Engineer: The target is an acyl carrier protein from Cyanophyceae: MDTQNILKTYISQTLLNDRQLVEIDDDLLGESIIDSMGVMQLVAFVEMTFNCKVPQSDITITNFRTIKAIDTYLSNRSL

The starting nanobody, numbered sequentially rather than by an antibody scheme, is: QVKLQESGGGLVQPGESLTLSCAVSVRISSFSIMGWYRQAPGKQREMVASISSGGGTNYLDSVKGRFTVSRDNTKNTVKLQMNSLKPEDTAIYYCNAFRLDVDGYEDYWGQGTQVTVSS

Backbone model:
């Protein structure tokens, strides 16, 4: 399962309880898909699933605005 | 320093209404999402209502149709209109403001205001 599908499934099934389909370029906060607590849960999921640390300074609009942005962020890391 | 101050809590009878207000010390237009959480004794904090900078809203299922969140960017306030209040709405209500930024994130919380709905 690719990174985008892993993130899409987690957000839809776990954070939204299947109330909404999420697309990879949806603005997660600007479209009220997730809230403050949802962002922190998503970061924890990323850390656990991809076996990485996400420094607080990396939790930025560039890296976490969309699923596509998170995928790009993870792809650009050399771990 | 960003400060959030809640007001409007109190003791009410079932079926009555309250309006909570959250005054923010900076322009609220820059926050990606703002909203209201609540925590009853012995329970986890839960999202009650959220509102994005674009005006999109979400609500806890048990408050849909009774509660309305709104924001006023001119007055730098976020409000929660709570109608048809029930004893199970009794909790401390917290205002939250969150944004992703170019060099990190910002997550601000108020101190909370008590809402008590007697039976």
């Amino acid at each position: 399962m690719d990174t985008q599908n892993i993130l899409k499934t987690y957000i839809s099934q776990t954070l939204l309880n299947d109330r909404q389909l999420v697309e990879i370029d949806d603005d997660l906060l600007g479209e009220s898909i997730i809230d403050s607590m949802g962002v922190m849960q998503l970061v924890a999921f990323v850390e656990m699933t991809f076996n990485c640390k996400v420094p607080q300074s990396d939790i930025t609009i560039t890296n976490f605005r969309t699923i596509k942005a998170i995928d790009t962020y993870l792809s650009n890391r050399s771990l | 320093q960003v400060k959030l101050q809640e007001s409007g809590g109190g003791l009410v009878q079932p079926g009555e209404s309250l309006t909570l207000s959250c005054a923010v010390s900076v322009r609220i237009s820059s926050f990606s999402i703002m909203g209201w959480y609540r925590q009853a004794p012995g329970k986890q904090r839960e999202m009650v209502a959220s509102i994005s900078s674009g005006g999109g809203t979400n609500y806890l299922d048990s408050v849909k149709g009774r509660f309305t969140v709104s924001r006023d960017n001119t007055k730098n306030t976020v409000k929660l209109q709570m109608n048809s209040l029930k004893p199970e709405d009794t909790a401390i209500y917290y205002c939250n403001a969150f944004r992703l930024d170019v060099d990190g994130y910002e997550d601000y919380w108020g101190q909370g205001t008590q809402v008590t709905v007697s039976s």

All structures and changes in binding here are predictions, not measurements.

The first candidate is I33V. In the binder's CDR1, Ile33 rests against the target's Leu29, Ser32 and Asp35. How does it compare with the starting design, our reference?

Analyst: It probably matches the reference, which stays. Valine keeps only the Leu29 contact, suggesting that isoleucine's extra reach adds little here.

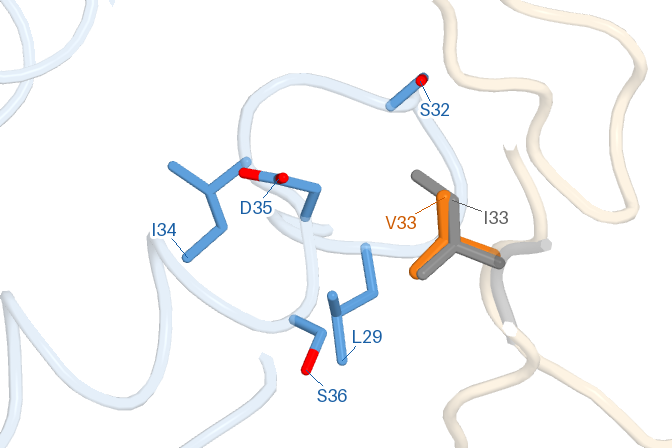
I33V near target Leu29, Ser32 and Asp35, with the old side chain gray, the new one orange and the target's residues blue. Each close-up shows one of several predicted models, with close polar atoms joined by dashes; a bond that most other predictions lack is treated as absent in the text.

Engineer: In CDR2, Gly56 makes a backbone hydrogen bond to target Ser32. Would G56S be preferred?

Analyst: Yes, it is predicted to bind better and becomes the reference. The hydrogen bond goes, but serine lies against target Glu31. A small side chain probably supplies contact that glycine cannot, and may steady the loop.

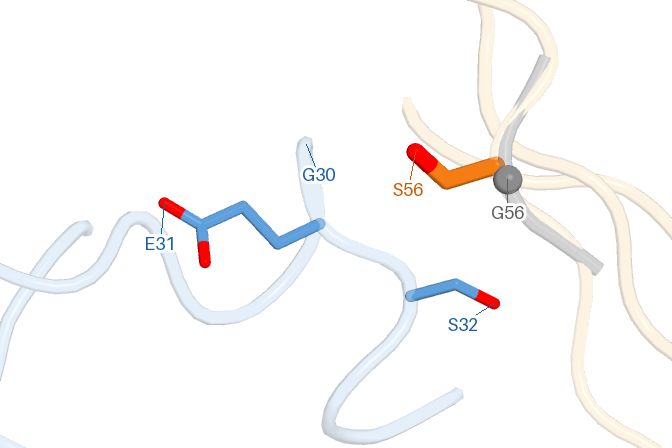
G56S beside target Gly30, Glu31 and Ser32.

Engineer: In CDR3, Phe98 covers the target's Leu29, Ser36, Val39 and Met40. Asn96 grazes target Ser36, and Gly104 skims target Gln56, Ser57, Ile59 and Thr60. Does N96G+F98W+G104K gain or lose affinity?

Analyst: It loses a great deal of predicted affinity, with no reliable binding arrangement. Tryptophan may be too large for the phenylalanine's site, but the three effects cannot be separated.

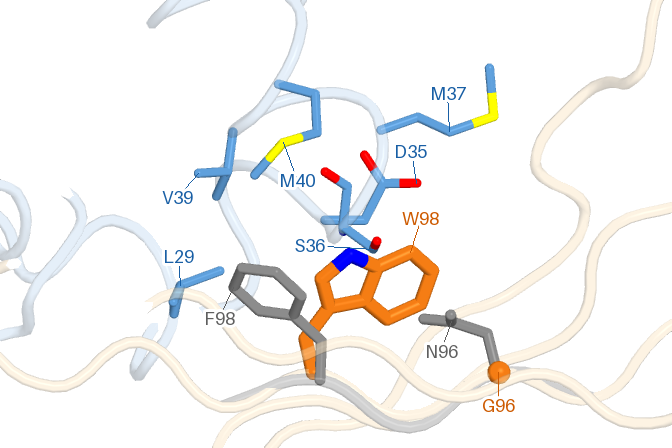
F98W and N96G overlaid on the reference pose, near target Leu29, Ser36, Val39 and Met40.

Engineer: Would you expect I33D+N96L+F98S to destabilise the complex? Ile33 and Phe98 both touch target Leu29, while Asn96 is at the edge of target Ser36.

Analyst: Yes, it is likely severely destabilised, and its placement is uncertain. Serine gives up the ring's hydrophobic surface, and aspartate brings negative charge near target Asp35. Either could contribute, as could the leucine.

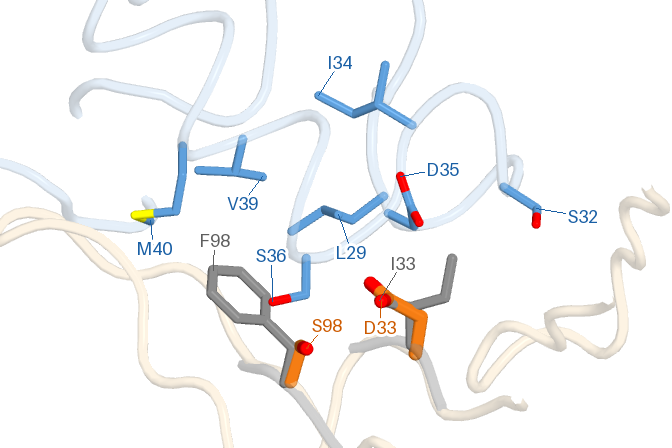
I33D and F98S overlaid on the reference pose, near target Leu29, Asp35, Val39 and Met40.

Engineer: Further along CDR3 from Phe98, Asp101 shares a backbone hydrogen bond with target Ile61, and Asp103 brushes target Ser57 and Thr60. True or false: F98V+D101S+D103R would favor binding.

Analyst: False; it is predicted to disfavor binding strongly, leaving no dependable model of the complex. Valine may underfill the space between target Leu29 and Met40, though replacing both aspartates could also reshape the loop.

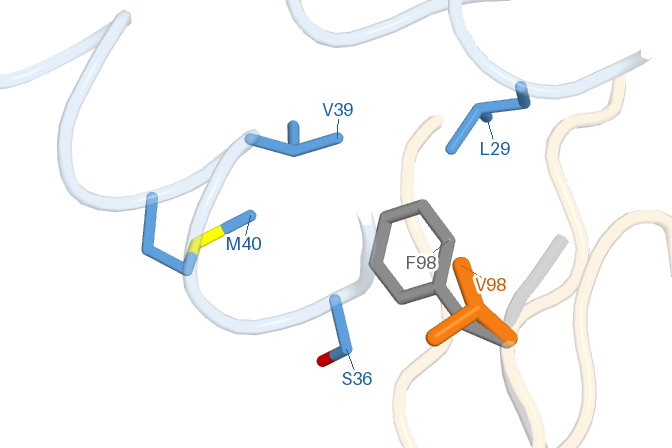
F98V overlaid on the reference pose, near target Leu29, Ser36, Val39 and Met40.

Engineer: Ser56 touches target Glu31. In CDR3, Val102 only just reaches target Thr60 and Ile61, and Asp107 hydrogen-bonds to target Ser36. With S56A+V102E+D107M, should we expect improvement?

Analyst: Yes, a large improvement is expected, and this becomes the reference. Ala56 keeps the Glu31 contact. Glu102 lies against Ile61 and hydrogen-bonds to target Thr62, while Met107 spreads over target Ser36, Met37 and Met40. Pairing methionines plausibly buries hydrophobic surface that aspartate suits poorly, but no substitution earns the credit alone.

Neighbours adjust too. Target Ser36 gains contact with binder Ile33 and hydrogen bonds from binder Asn96 and Tyr37, the latter replacing Tyr37's bond to its backbone. Binder Ser32 leaves target Leu29, and binder Ile33 leaves target Asp35.

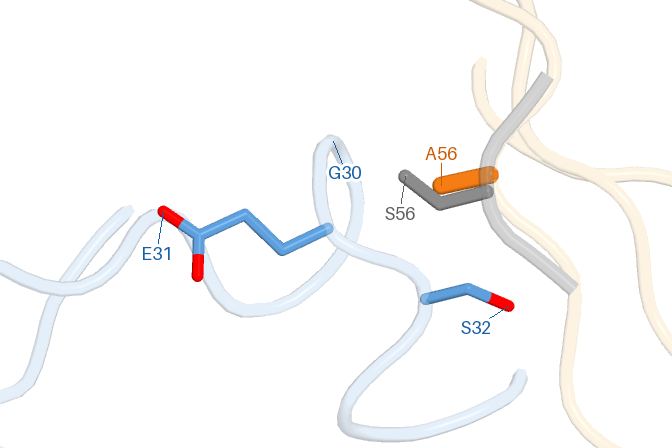
S56A beside target Gly30, Glu31 and Ser32.

Engineer: Ser52 in CDR2 sits against target Gly30 and hydrogen-bonds to its backbone. Asp101 bonds to the backbone of target Ile61, and Gly104 skims target Gln56, Ile59 and Thr60. How does S52L+D101S+G104N compare?

Analyst: It probably underperforms the reference by far, and no trustworthy pose emerges. Leucine cannot make serine's side-chain hydrogen bond and may crowd Gly30, although the CDR3 changes could matter too.

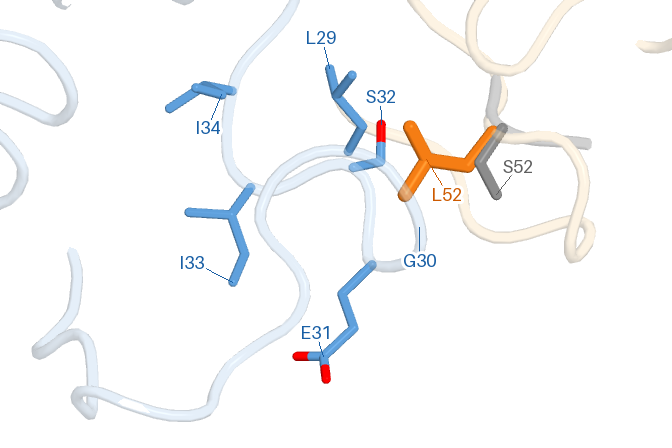
S52L overlaid on the reference pose, near target Leu29, Gly30, Glu31 and Ser32.

Engineer: Asn96 now hydrogen-bonds to target Ser36. Would N96W be preferred?

Analyst: No, the reference is predicted to bind far better, and the candidate cannot be placed reliably. A bulky indole probably disrupts the close polar contacts around Ser36. As a lone substitution, it shows that this position is sensitive.

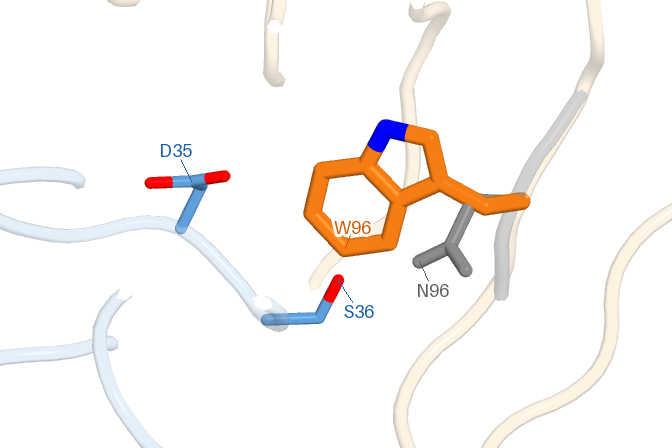
N96W overlaid on the reference pose, near target Asp35 and Ser36.

Engineer: Tyr105 in CDR3 lies across the target's Met40, Gln56 and Ile59. Does Y105T gain or lose affinity?

Analyst: Predicted affinity falls sharply. Threonine retains Ile59 but reaches neither Met40 nor Gln56. Tyrosine's long, flat side chain apparently bridges surfaces that a short one cannot.

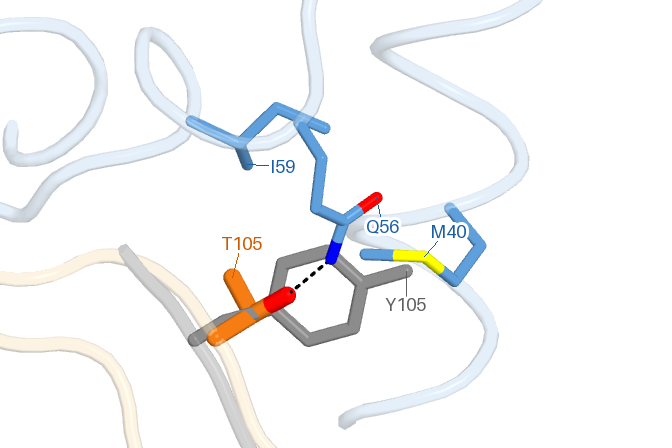
Y105T beside target Met40, Gln56 and Ile59.

Engineer: Would T57Q+N96T+Y105W destabilise the complex? Thr57 in CDR2 hardly meets target Ser32, Asn96 bonds to target Ser36, and Tyr105 spans target Met40, Gln56 and Ile59.

Analyst: Yes, it is likely greatly destabilised, with no convincing docked structure. Threonine may fall short of Ser36, and tryptophan may not fit where tyrosine does. The share of each substitution is unknown.

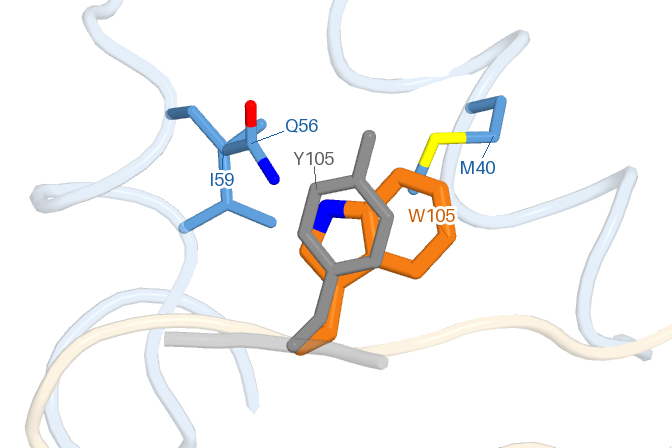
Y105W overlaid on the reference pose, near target Met40, Gln56 and Ile59.

Engineer: Take Ser52 again, with its hydrogen bond to the backbone of target Gly30. True or false: S52K would favor binding.

Analyst: False; binding is predicted to suffer greatly, and the pose is unresolved. Lysine might seem suited to nearby target Glu31, but this close approach to a backbone probably needs a small side chain. That would fit the earlier leucine candidate too.

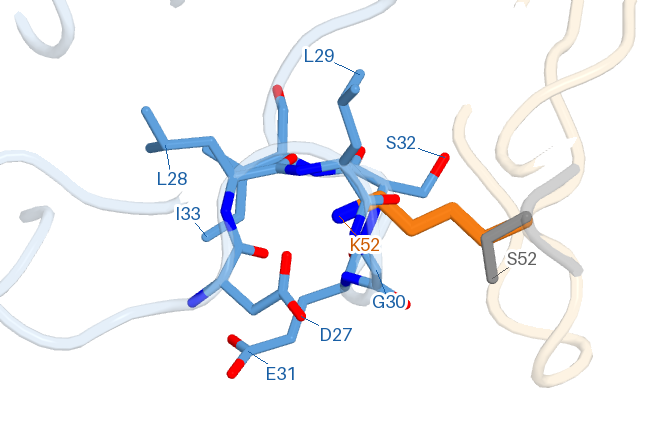
S52K overlaid on the reference pose, near target Asp27, Gly30, Glu31 and Ser32.

Engineer: In CDR2, Ser50 hydrogen-bonds to target Ser32 and Asn58 to that residue's backbone. Gly104 still skims target Gln56, Ile59 and Thr60. Should S50G+N58F+G104R improve the binder?

Analyst: No, expect a steep decline, without a credible bound arrangement. Neither glycine nor phenylalanine has a side chain that can make those bonds, a plausible cause. Arginine may also constrain CDR3.

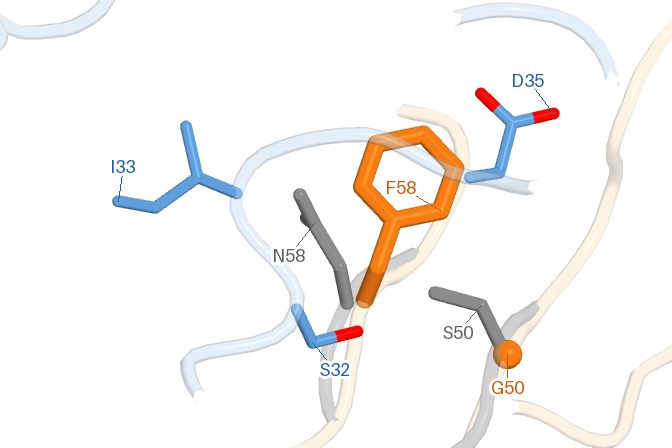
N58F and S50G overlaid on the reference pose, near target Ser32, Ile33 and Asp35.

Engineer: Leu100 in CDR3 nestles among the target's Leu29, Ile59, Thr60 and Ile61, while Ser50 and Asn96 bond to target Ser32 and Ser36 respectively. How does S50Q+N96L+L100H compare?

Analyst: It probably falls far below the reference, and its position on the target is unclear. Histidine puts a polar ring in a mostly hydrophobic hollow, and both hydrogen bonds are at risk, so several causes are possible.

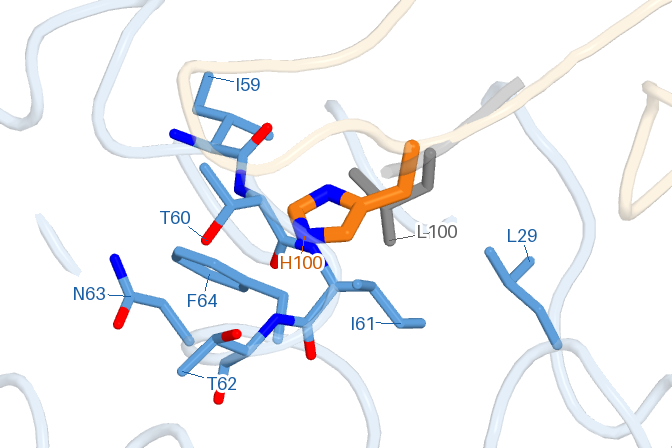
L100H overlaid on the reference pose, near target Leu29, Ile59, Ile61 and Phe64.

Engineer: Would L100Y alone be preferred, at that same leucine between target Leu29 and Ile61?

Analyst: No, the reference is predicted to bind much better, and the candidate's pose is unreliable. The hollow seems to suit a branched aliphatic side chain better than a rigid ring with a polar group, consistent with the histidine candidate.

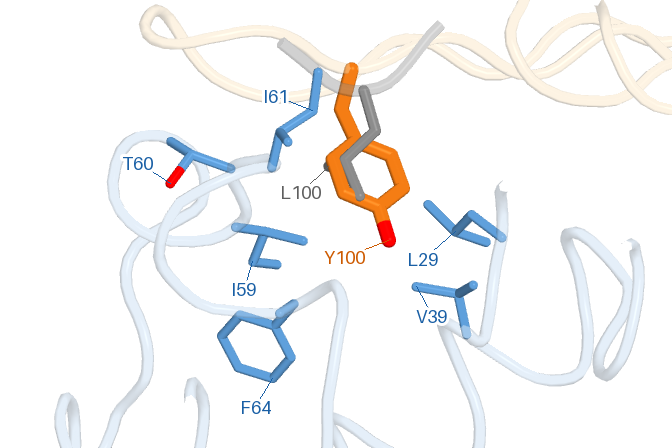
L100Y near target Leu29, Val39, Ile59, Ile61 and Phe64.

Engineer: Met107 touches the target's Ser36, Met37 and Met40. Does M107E gain or lose affinity?

Analyst: It loses heavily in predicted affinity. Glutamate hydrogen-bonds to Ser36, as the original aspartate does, but gives up both methionines. Binder Ser32 regains target Leu29, while binder Ile33, Met47 and Trp109 lose target Ser36, Asp35 and Met37 respectively. Hydrophobic coverage here appears worth more than an acid's hydrogen bond.

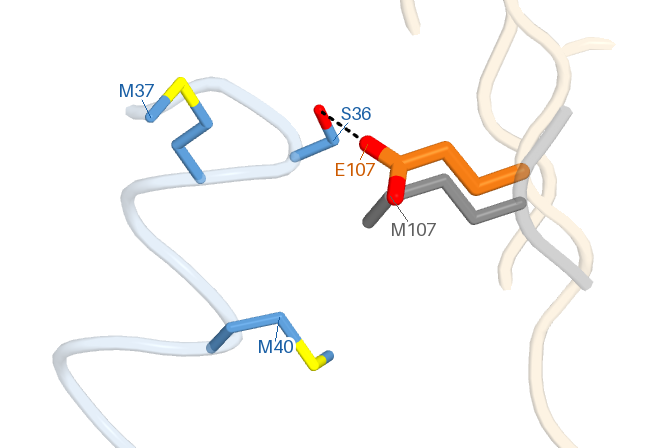
M107E beside target Ser36, Met37 and Met40.

Engineer: Phe98 and Tyr105 both contact target Met40, and Thr57 grazes target Ser32. Would you expect T57V+F98W+Y105F to destabilise the complex?

Analyst: Yes, it is likely badly destabilised, with no well-defined pose. The substitutions look conservative, but tryptophan adds bulk and the other two remove hydroxyls. Both candidates carrying Trp98 fare poorly, which hints at crowding without isolating it.

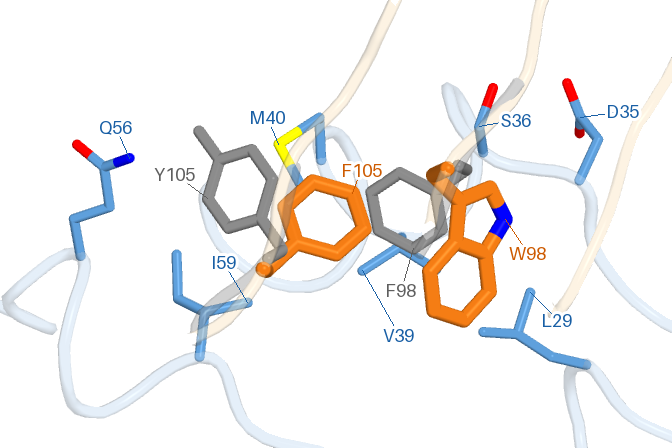
Y105F and F98W overlaid on the reference pose, near target Leu29, Val39, Met40, Gln56 and Ile59.

Engineer: Ser50 bonds to target Ser32, Thr57 brushes it, and Tyr105 covers target Met40, Gln56 and Ile59. True or false: S50N+T57V+Y105Q would favor binding.

Analyst: False; it is predicted to disfavor binding greatly. Asn50 loses the hydrogen bond and only grazes target Ser32 and Asp35, while Val57 remains marginal. Gln105 touches Met40 and Ile59 and makes a backbone hydrogen bond with Ile59, but misses Gln56. Losing the ring and the Ser32 bond may both contribute.

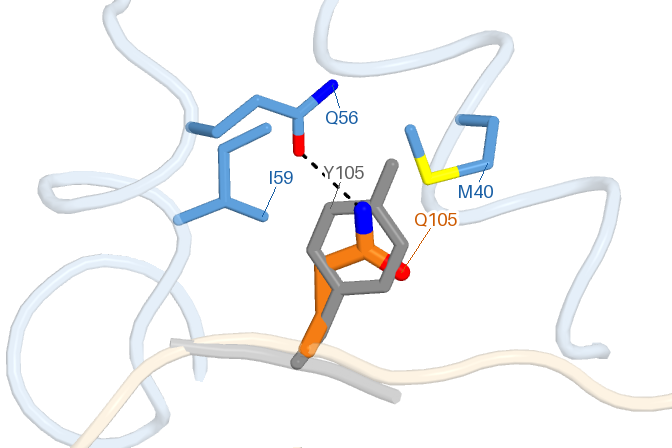
Y105Q beside target Met40, Gln56 and Ile59.

Engineer: Which design comes out best overall?

Analyst: The one carrying G56A+V102E+D107M relative to the start. It is predicted to bind far better, with a confidently modelled interface: QVKLQESGGGLVQPGESLTLSCAVSVRISSFSIMGWYRQAPGKQREMVASISSGGATNYLDSVKGRFTVSRDNTKNTVKLQMNSLKPEDTAIYYCNAFRLDEDGYEMYWGQGTQVTVSS

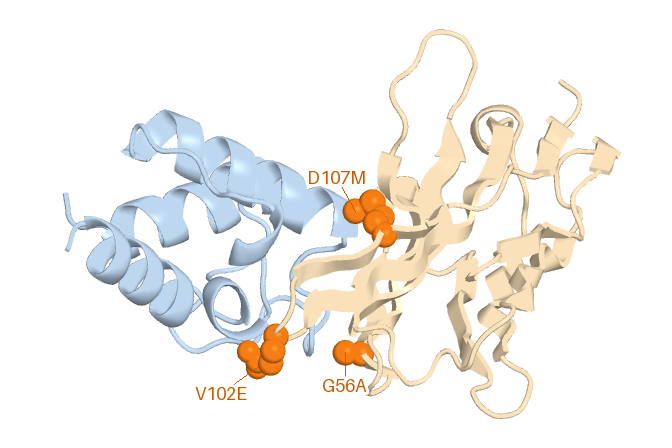
The whole final complex, with the target pale blue, the binder pale orange and the side chains that differ from the start as orange spheres.

Engineer: What does this target want from a binder?

Analyst: The predictions favor well-fitted hydrophobic side chains in CDR3. Phe98 covers target Leu29, Val39 and Met40, Leu100 sits between target Leu29 and Ile61, Tyr105 bridges target Met40, Gln56 and Ile59, and Met107 meets target Met37 and Met40. Single substitutions support the last three, whereas Phe98 changes only in combinations.

Around these, the predictions favor compact polar partners: binder Ser52 for the backbone of target Gly30, Asn96 for target Ser36 and, less certainly, Ser50 and Asn58 for target Ser32. A small side chain suits binder position 56. Binder Asp101 and Glu102 hold target Ile61 and Thr62, while framework Tyr37 bonds to target Asp35 and Ser36, and framework Asp61 forms a salt bridge with target Arg19, though none of these is examined alone.

Binder position 33 tolerates valine in the starting design. The predictions argue against bulk at binder positions 52 and 96, a polar ring at 100, a short side chain at 105 and an acid at 107.